A binder for this site on a bacterial ASCH domain-containing protein faced a problem of mixed chemistry. Aliphatic side chains and aromatic rings lay among acidic and basic groups, many on loops, so covering the greasy surface also meant accommodating the charges beside it.

The target sequence was: MDALIILKEPLDKILSGKKTWEIRGKRCHKRGKIALIESKSGTIVGTAELVDCVGPLTVAEFNKNAKKAGASPLKSKSDFYYEATYAWVLKNAKRFKKPIKYKHKRGVVIWHPVDI

The starting design, a helical minibinder of 73 residues, was: QLEKLKRIMRGIKFEFLKSGITDEKEFKKYAKKLYEEGLKFIKENPDKDIKEFFKEKATGFMKELVDLVLGIN

Folding the sequences together gives this model.
């Protein structure tokens, strides 16, 4: 199963259902069940289903969906970090009862293969 | 071009924070060097896109972060 690393605060929003749009700088063609790794924890904390990719987003489109992204509205295009901004749409996020240890493998790759 | 340099550098920092890499001191050192070289590139190449600088000069884990920000693969 492939895993995605997310920072704790936005990840907690995903796992509680408050955030369904994970904001990234690339279009995503992967679909289906993914594992969720909490950044800097060494643990897999849950799963979600990747169901869609929306973008590239304008500022207006981002701001219309800012709640889904778990984010505040942007003032201008320069507030985007990416050359082109995409929403990776998640559903059915589920937190594990017990986090699963994983050893961080190399690099800054998006997808981290995990044995779960 | 200066605003584009700054935006790309902010994106690189954000991707670093999401990367699971914990060597923050080494990242800050590389990021400072890359930013300073980017400023020099703008002065020396006023007609070129700063993206070309990043594609050419970023190496190692920094290149991986740049690729995520620029959507390259």
């Amino acid at each position: 199963m492939d895993a995605l690393i997310i920072l704790k605060e936005p990840l907690d929003k995903i796992l509680s259902g408050k955030k369904t749009w994970e904001i990234r700088g690339k279009r995503c063609h992967k679909r289906g069940k993914i594992a969720l790794i909490e950044s800097k924890s060494g643990t897999i904390v849950g799963t979600a289903e990747l169901v869609d990719c929306v973008g590239p987003l304008t500022v207006a489109e981002f701001n219309k969906n800012a709640k889904k992204a778990g984010a505040s509205p942007l003032k201008s295009k320069s507030d985007f970090y990416y050359e082109a901004t995409y929403a990776w749409v998640l559903k059915n996020a589920k937190r594990f009862k017990k986090p699963i240890k994983y050893k961080h493998k190399r690099g800054v790759v998006i997808w981290h293969p995990v044995d779960i | 071009q200066l605003e584009k340099l700054k935006r790309i550098m902010r994106g690189i920092k954000f991707e670093f924070l999401k990367s699971g890499i914990t060597d923050e001191k080494e990242f800050k050192k590389y990021a400072k060097k890359l930013y300073e070289e980017g400023l020099k590139f703008i002065k020396e190449n006023p007609d070129k896109d700063i993206k070309e600088f990043f594609k050419e000069k970023a190496t190692g884990f920094m290149k991986e972060l740049v690729d995520l920000v620029l959507g390259i693969n």

All structures and binding outcomes here were computed, and none was checked by experiment. At each step a script applied mutations to the running best, and they were carried forward only if the prediction improved.

Step 1, K4R/R10Q/E15K/E64L, was predicted to diminish binding sharply. In the starting binder, R10 and E15 on helix 1 had hydrogen-bonded to the target's S78 backbone and Y82, respectively, while E64 on helix 4 had bonded to the backbone of target V108. Leucine has no side-chain group for such a bond, and E15K reversed a charge. The variant could not be placed reliably on the target, perhaps because several polar anchors changed together.

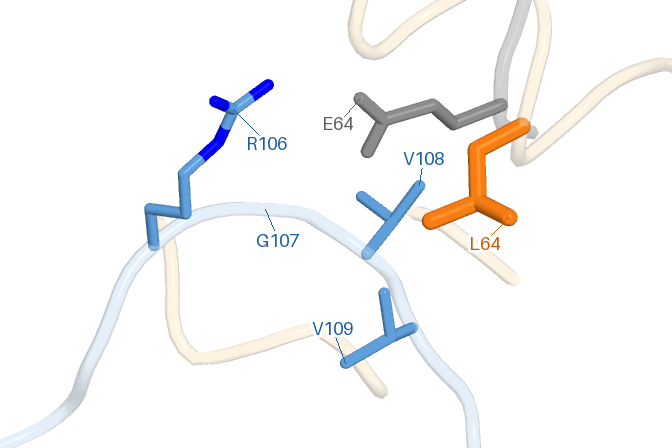
E64L is shown near target R106, V108 and V109, with the variant laid onto the earlier pose, the old side chain gray, the new one orange and target residues blue. These views use one predicted model apiece and draw its polar contacts as dashes; the text follows the consensus of the predictions, so the two can differ.

Step 2 introduced F14R/G20D, which was expected to enhance affinity and became the running best. On helix 1, R14 kept the phenylalanine's contacts with target L7 and Y81 and added a hydrogen bond to Y81, since arginine offers both a greasy stem and a polar tip. In the following loop, G20 had only grazed the target, whereas D20 hydrogen-bonded to its Y102 and rested against its H104. Either mutation could have supplied the gain.

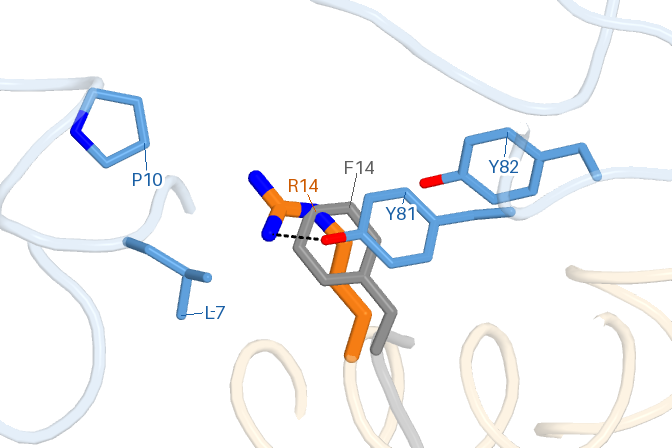
F14R is shown with target L7, P10, Y81 and Y82.

With G11A/R14Y in step 3, the modelled interface deteriorated badly. The new methyl group of A11 on helix 1 met target Y81. Y14 also lay against that ring but lacked the arginine's hydrogen bond and its contact with target L7. Crowding here may have displaced the helix, as binder R7 and E15 also lost packing contacts.

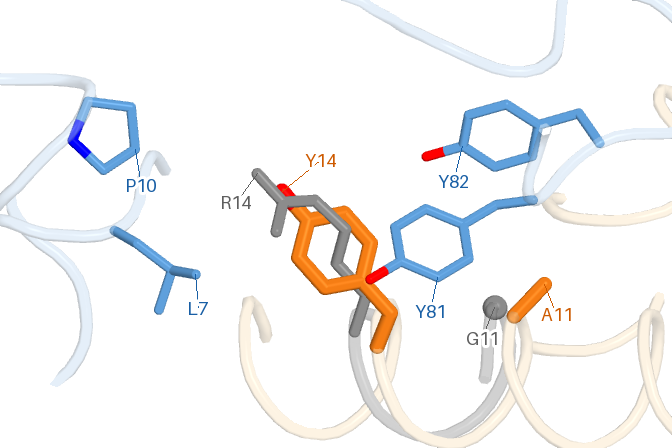
R14Y and G11A appear beside target L7, Y81 and Y82.

Step 4, G11M/I21Q/G71Q/N73D, was computed to be highly unfavorable. No dependable binding mode emerged. The binder's loop residue I21 had leaned on target V108, while G71 and N73 had scarcely reached the target. A methionine in place of G11, close to target Y81, may again have caused crowding, though the other mutations could not be excluded.

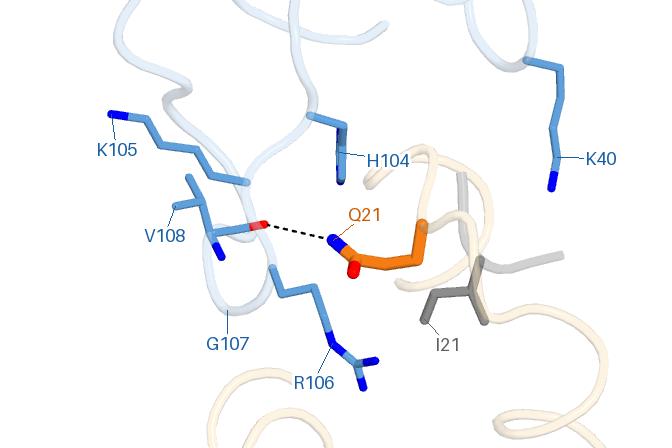
I21Q is drawn with target K40, H104 and V108.

R14E/K18G/E64N, in step 5, was expected to reduce affinity greatly. K18 on helix 1 had lain across target L7 and R24 and hydrogen-bonded to Y82, and glycine gave up those interactions. E14 kept only its packing with target Y81, and N64 touched target V108 without the earlier backbone bond. The thinning of contacts around target L7 was a plausible cause.

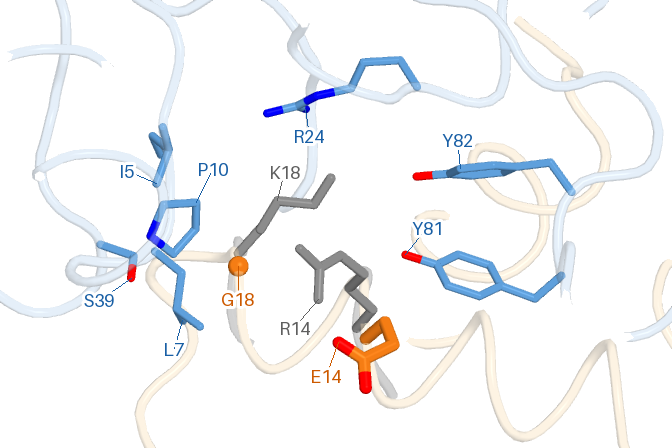
K18G and R14E are shown among target L7, R24, Y81 and Y82.

For step 6, E3M/S19A/G71R was predicted to be neutral, leaving the running best in place. Both loop positions had been marginal, but A19 now made a backbone hydrogen bond with target H104, and R71 engaged target E83 and A84. Meanwhile, binder R7 lost its salt bridge to E83 and binder D20 its packing against H104, so gains and losses may have cancelled.

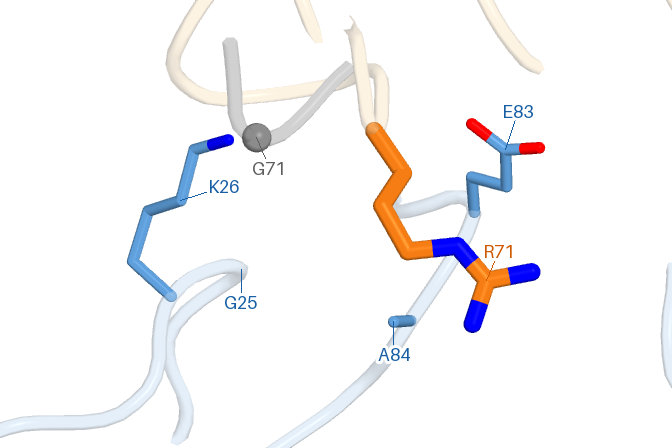
G71R appears with target G25, K26, E83 and A84.

Step 7 made E3L/L17E/D67E, and predicted binding hardly changed. Binder position 17 bonded to target S39 through its backbone, which glutamate could do just as leucine had. Positions 3 and 67 made little contact before or after, which probably explained their tolerance.

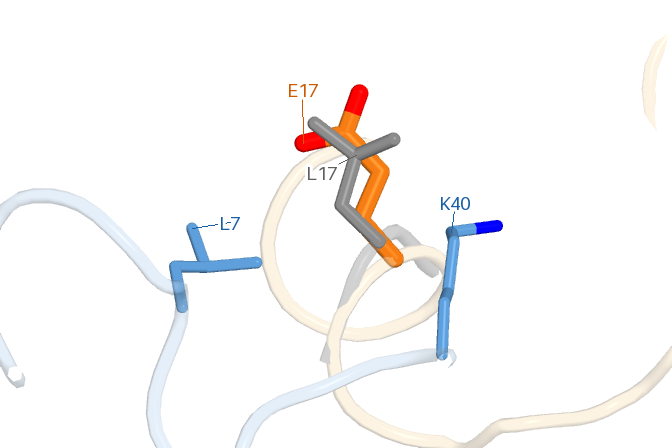
L17E is shown near target L7 and K40.

In step 8, R10E/R14G/E15G/K18R was predicted to be severely deleterious. The original side chains had formed much of the face that helix 1 presented to target L7, Y81 and Y82, and the variant had no credible bound position. Adjacent glycines remove contact surface and tend to destabilize a helix, and either effect could have contributed, as could the charge reversal at R10.

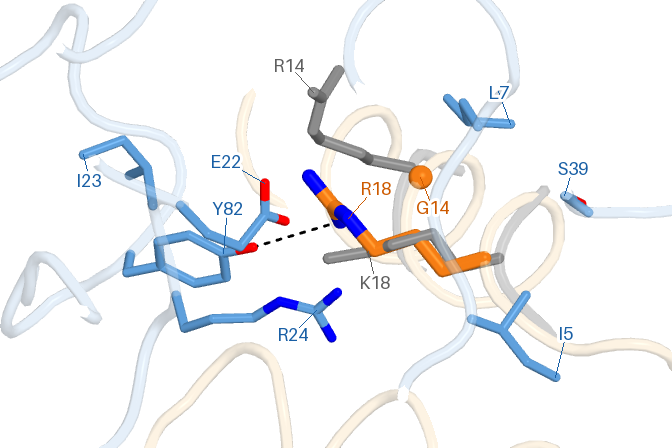
K18R and R14G are drawn with target L7, E22, R24 and Y82.

Step 9 tried E15S/L17I/D20E/V69R, which was expected to reduce affinity steeply. Serine shortened the side chain that had reached target Y82, glutamate lengthened the one beside target Y102 and H104, and arginine added bulk where the binder's backbone had paired with that of target E83. The resulting complex was too uncertain to show which mattered.

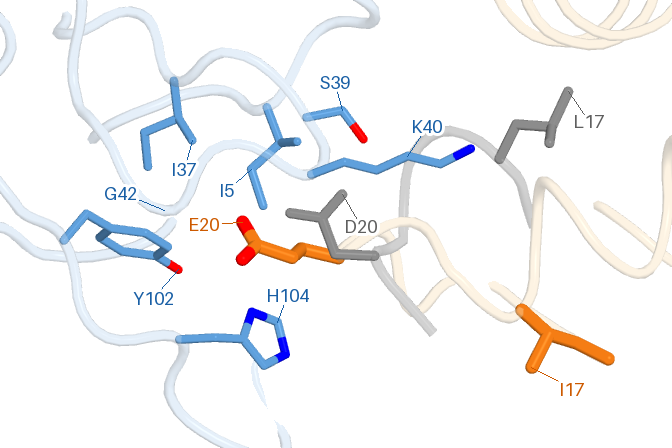
D20E and L17I appear beside target S39, K40, Y102 and H104.

The modelled interface held about level under R7E/F16Y/K18R in step 10. R18 preserved the lysine's contacts, reached target I5 and formed a salt bridge with target E22. E7 lost the arginine's salt bridge to target E83, but binder K4 took over that pairing, perhaps cushioning the reversal. Y16 stayed peripheral, and the set was not kept.

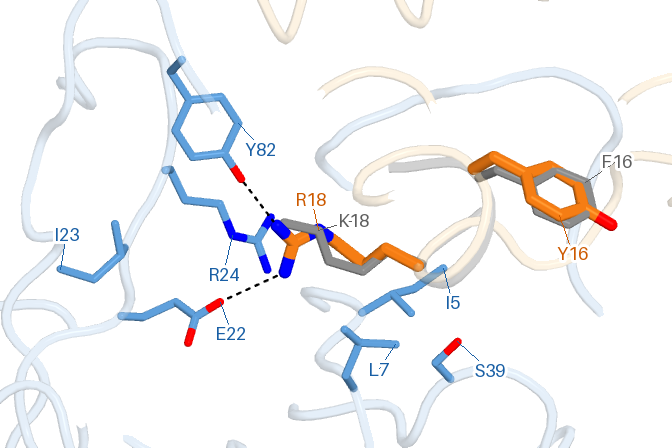
K18R and F16Y are shown with target I5, L7, E22, R24 and Y82.

Step 11, K6E/K18L/V69A, was predicted to boost binding and became the running best. K18 had held a positive charge close to target R24. Leucine removed it and nestled against target I6, L7 and R24, which suggested that hydrocarbon suited this spot despite the lost hydrogen bond to target Y82. Binder R14 also exchanged its bond to target Y81 for a salt bridge with target E22. E6 had no lasting contact and A69 lost the backbone pairing with target E83, making K18L the likeliest contributor, although it was not tested alone.

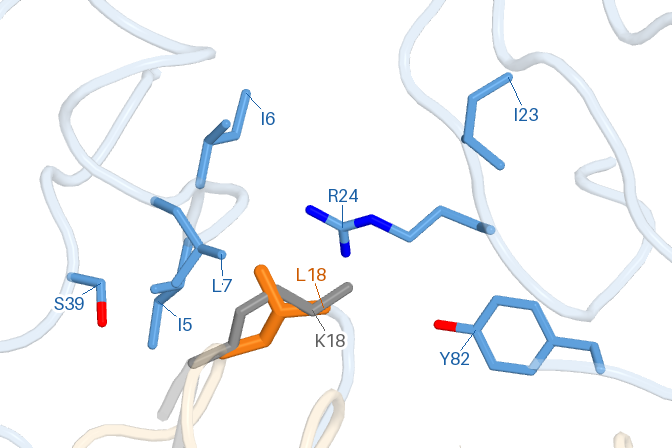
K18L is drawn among target I6, L7, R24 and Y82.

E15H/L18M/F61Y was computed to be neutral in step 12. H15 retained the hydrogen bond to target Y82 and lay against its ring, while M18 covered target L7 and R24 much as leucine had, though without I6. Y61 on helix 4 only brushed target V108, like the phenylalanine before it. The replacements apparently did much the same jobs.

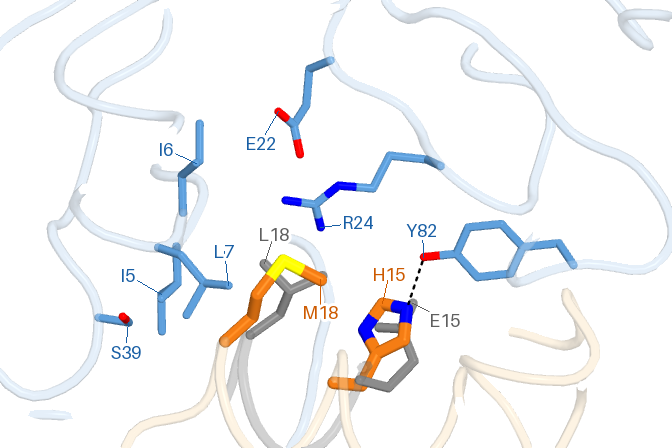
L18M and E15H appear with target I6, L7, R24 and Y82.

Step 13 brought F16W/D20T/I72Q, with little expected effect on affinity. T20 kept the aspartate's contact with target H104, added H112 and hydrogen-bonded to the target backbone at K105, G107 and V108. W16 leaned on target K40, and Q72 stayed clear of the interface. Binder positions 16 and 19 lost their backbone bonds to K40, possibly offsetting the richer loop contacts.

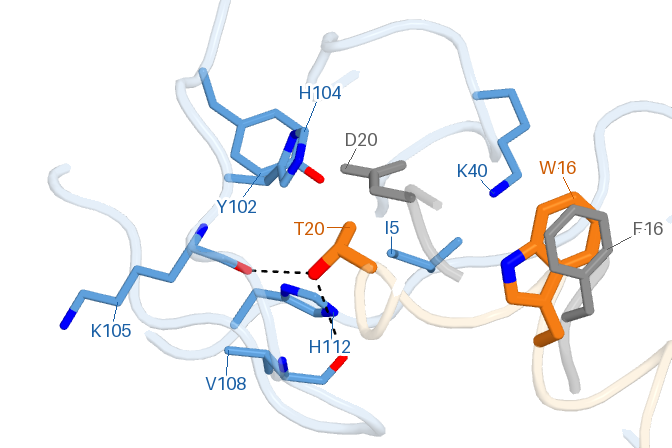
D20T and F16W are shown near target K40, H104, K105, V108 and H112.

In step 14, R14L/N73K was predicted to be neutral. Leucine surrendered the arginine's salt bridge to target E22 and its hydrogen bonds, but stayed against target Y81 and Y82 and removed a positive charge near target R24. At the binder's C terminus, K73 bonded to the backbone of target V108, where N73 had bonded to target K26. Unless that swap compensated, the polar contacts of R14 seemed to bring little net benefit.

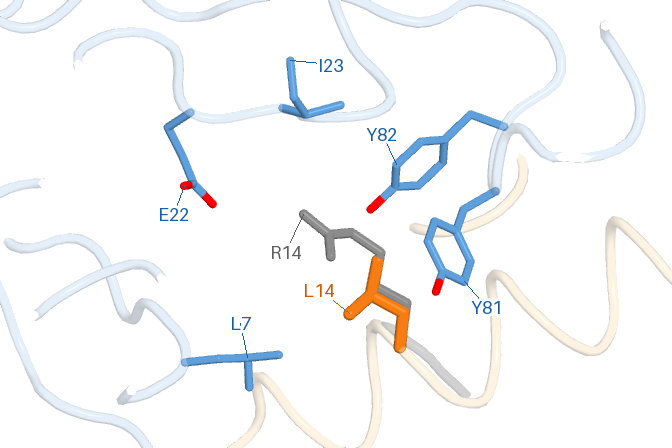
R14L is drawn with target E22, I23, Y81 and Y82.

Step 15, R7E/L18F/T22H, was computed to be strongly unfavorable. R7 had rested along target Y81, Y82 and E83, and T22 had barely reached target K40, but the variant gave no trustworthy complex to compare. A rigid phenyl ring may have fitted poorly at position 18, where leucine and flexible chains had been accommodated. R7E had been tolerated in step 10, but in a different background, so it remained a suspect too.

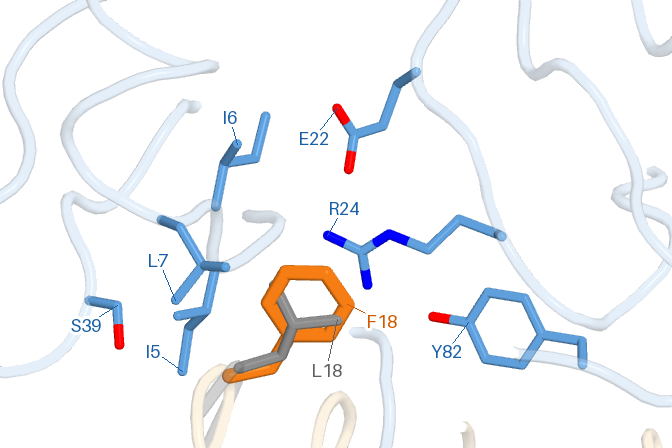
L18F appears among target I6, L7, R24 and Y82.

With Y30F/F41W/F61E/E64N in step 16, the modelled interface improved, giving a new running best. On helix 4, E61 replaced a barely engaged phenylalanine and formed a salt bridge with target R106. N64 gave up the glutamate's contacts with target V108 and settled against V109, as did binder L68. The new charge pair was a plausible source of the gain, though F30 and W41 on helix 2, away from the target, might have acted through the binder's fold.

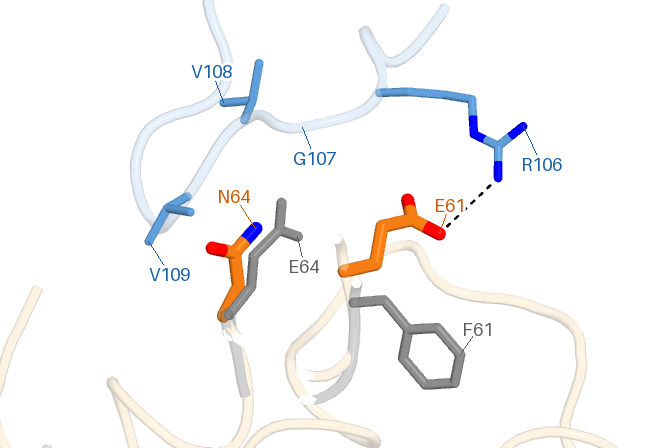
E64N and F61E are shown with target R106, G107, V108 and V109.

R10K/I21K/E61M/N73F, in step 17, was predicted to diminish binding. M61 could not keep the salt bridge to target R106, and K10 touched target Y81 instead of bonding to the backbone of target S78. K21 retained its backbone bond to target K40, and F73 lay against target K26. The added packing apparently did not repay the lost polar contacts.

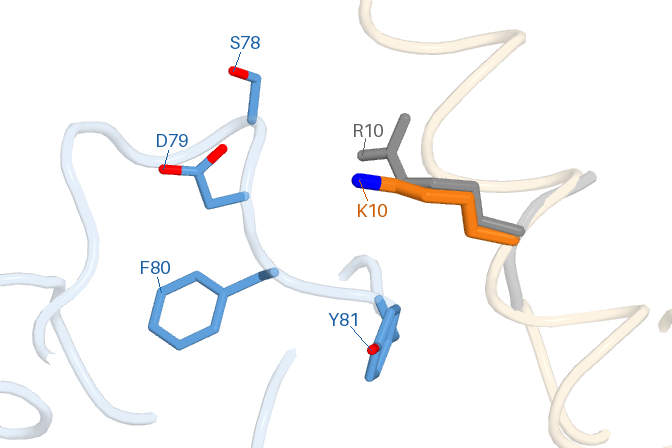
R10K is drawn beside target S78, D79, F80 and Y81.

Step 18 made R7H/F16N and was expected to reduce affinity substantially. H7 contacted target S78, F80 and Y82 but no longer Y81 or E83, and N16 lost the backbone bond to target K40. Binder E3 also let go of target S78, and binder R14 lost its salt bridge with target E22. Losses spread along helix 1 suggested that it had shifted, though either mutation could have been responsible.

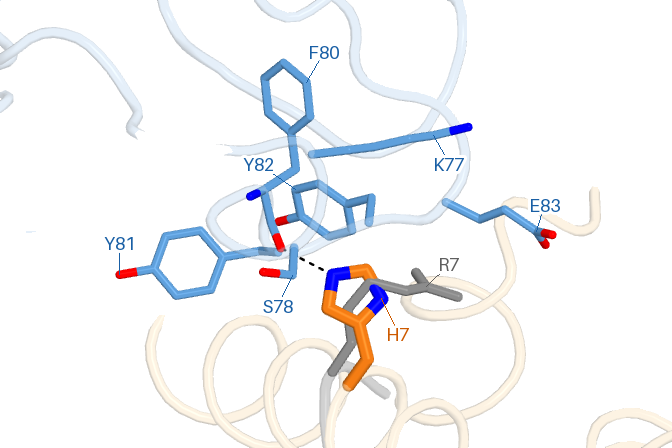
R7H appears with target S78, F80, Y81, Y82 and E83.

The overall best was the design from step 16, which combined K6E/F14R/K18L/G20D/Y30F/F41W/F61E/E64N/V69A. It was predicted to bind far better than the start, with a confidently modelled interface.

Its sequence was: QLEKLERIMRGIKREFLLSDITDEKEFKKFAKKLYEEGLKWIKENPDKDIKEFFKEKATGEMKNLVDLALGIN

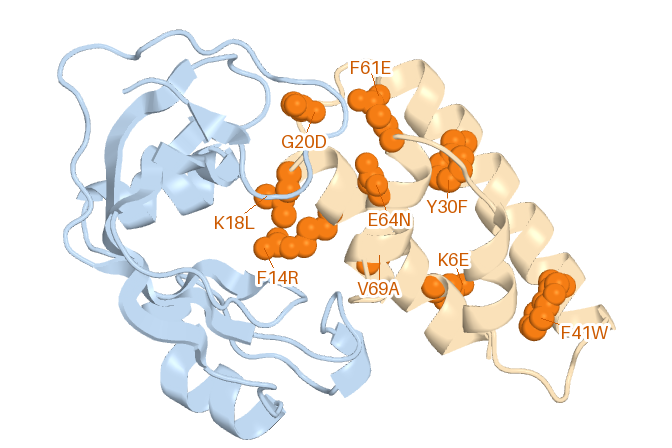
The whole final complex is shown with the target pale blue, the binder pale orange and the side chains that differ from the start as orange spheres.

For this target, the predictions favored a binder whose helix 1 carried most of the interface. Arginines at 7 and 10 lined the target stretch from S78 to E83. Position 14 suited a side chain that could lie against target Y81 and Y82, with arginine and leucine both serving, and position 15 suited a hydrogen-bond partner for Y82, such as glutamate or histidine. At 18, the preferred designs placed leucine or methionine against target L7 and R24. Beyond that helix, they had aspartate or threonine at 20 beside target H104, backbone bonds to target S39 and K40, an acid at 61 facing target R106, and L68 covering target V109 and I110.

The predictions went against variants that enlarged binder G11, put glycine at 14, 15 or 18, placed phenylalanine at 18, replaced R10, or combined histidine at 7 with loss of the aromatic ring at 16. Because every mutation came with others, these preferences were inferences from combinations. Extra contacts often left predicted binding unchanged, and the favored designs kept helix 1 seated while matching their charges to those of the target nearby.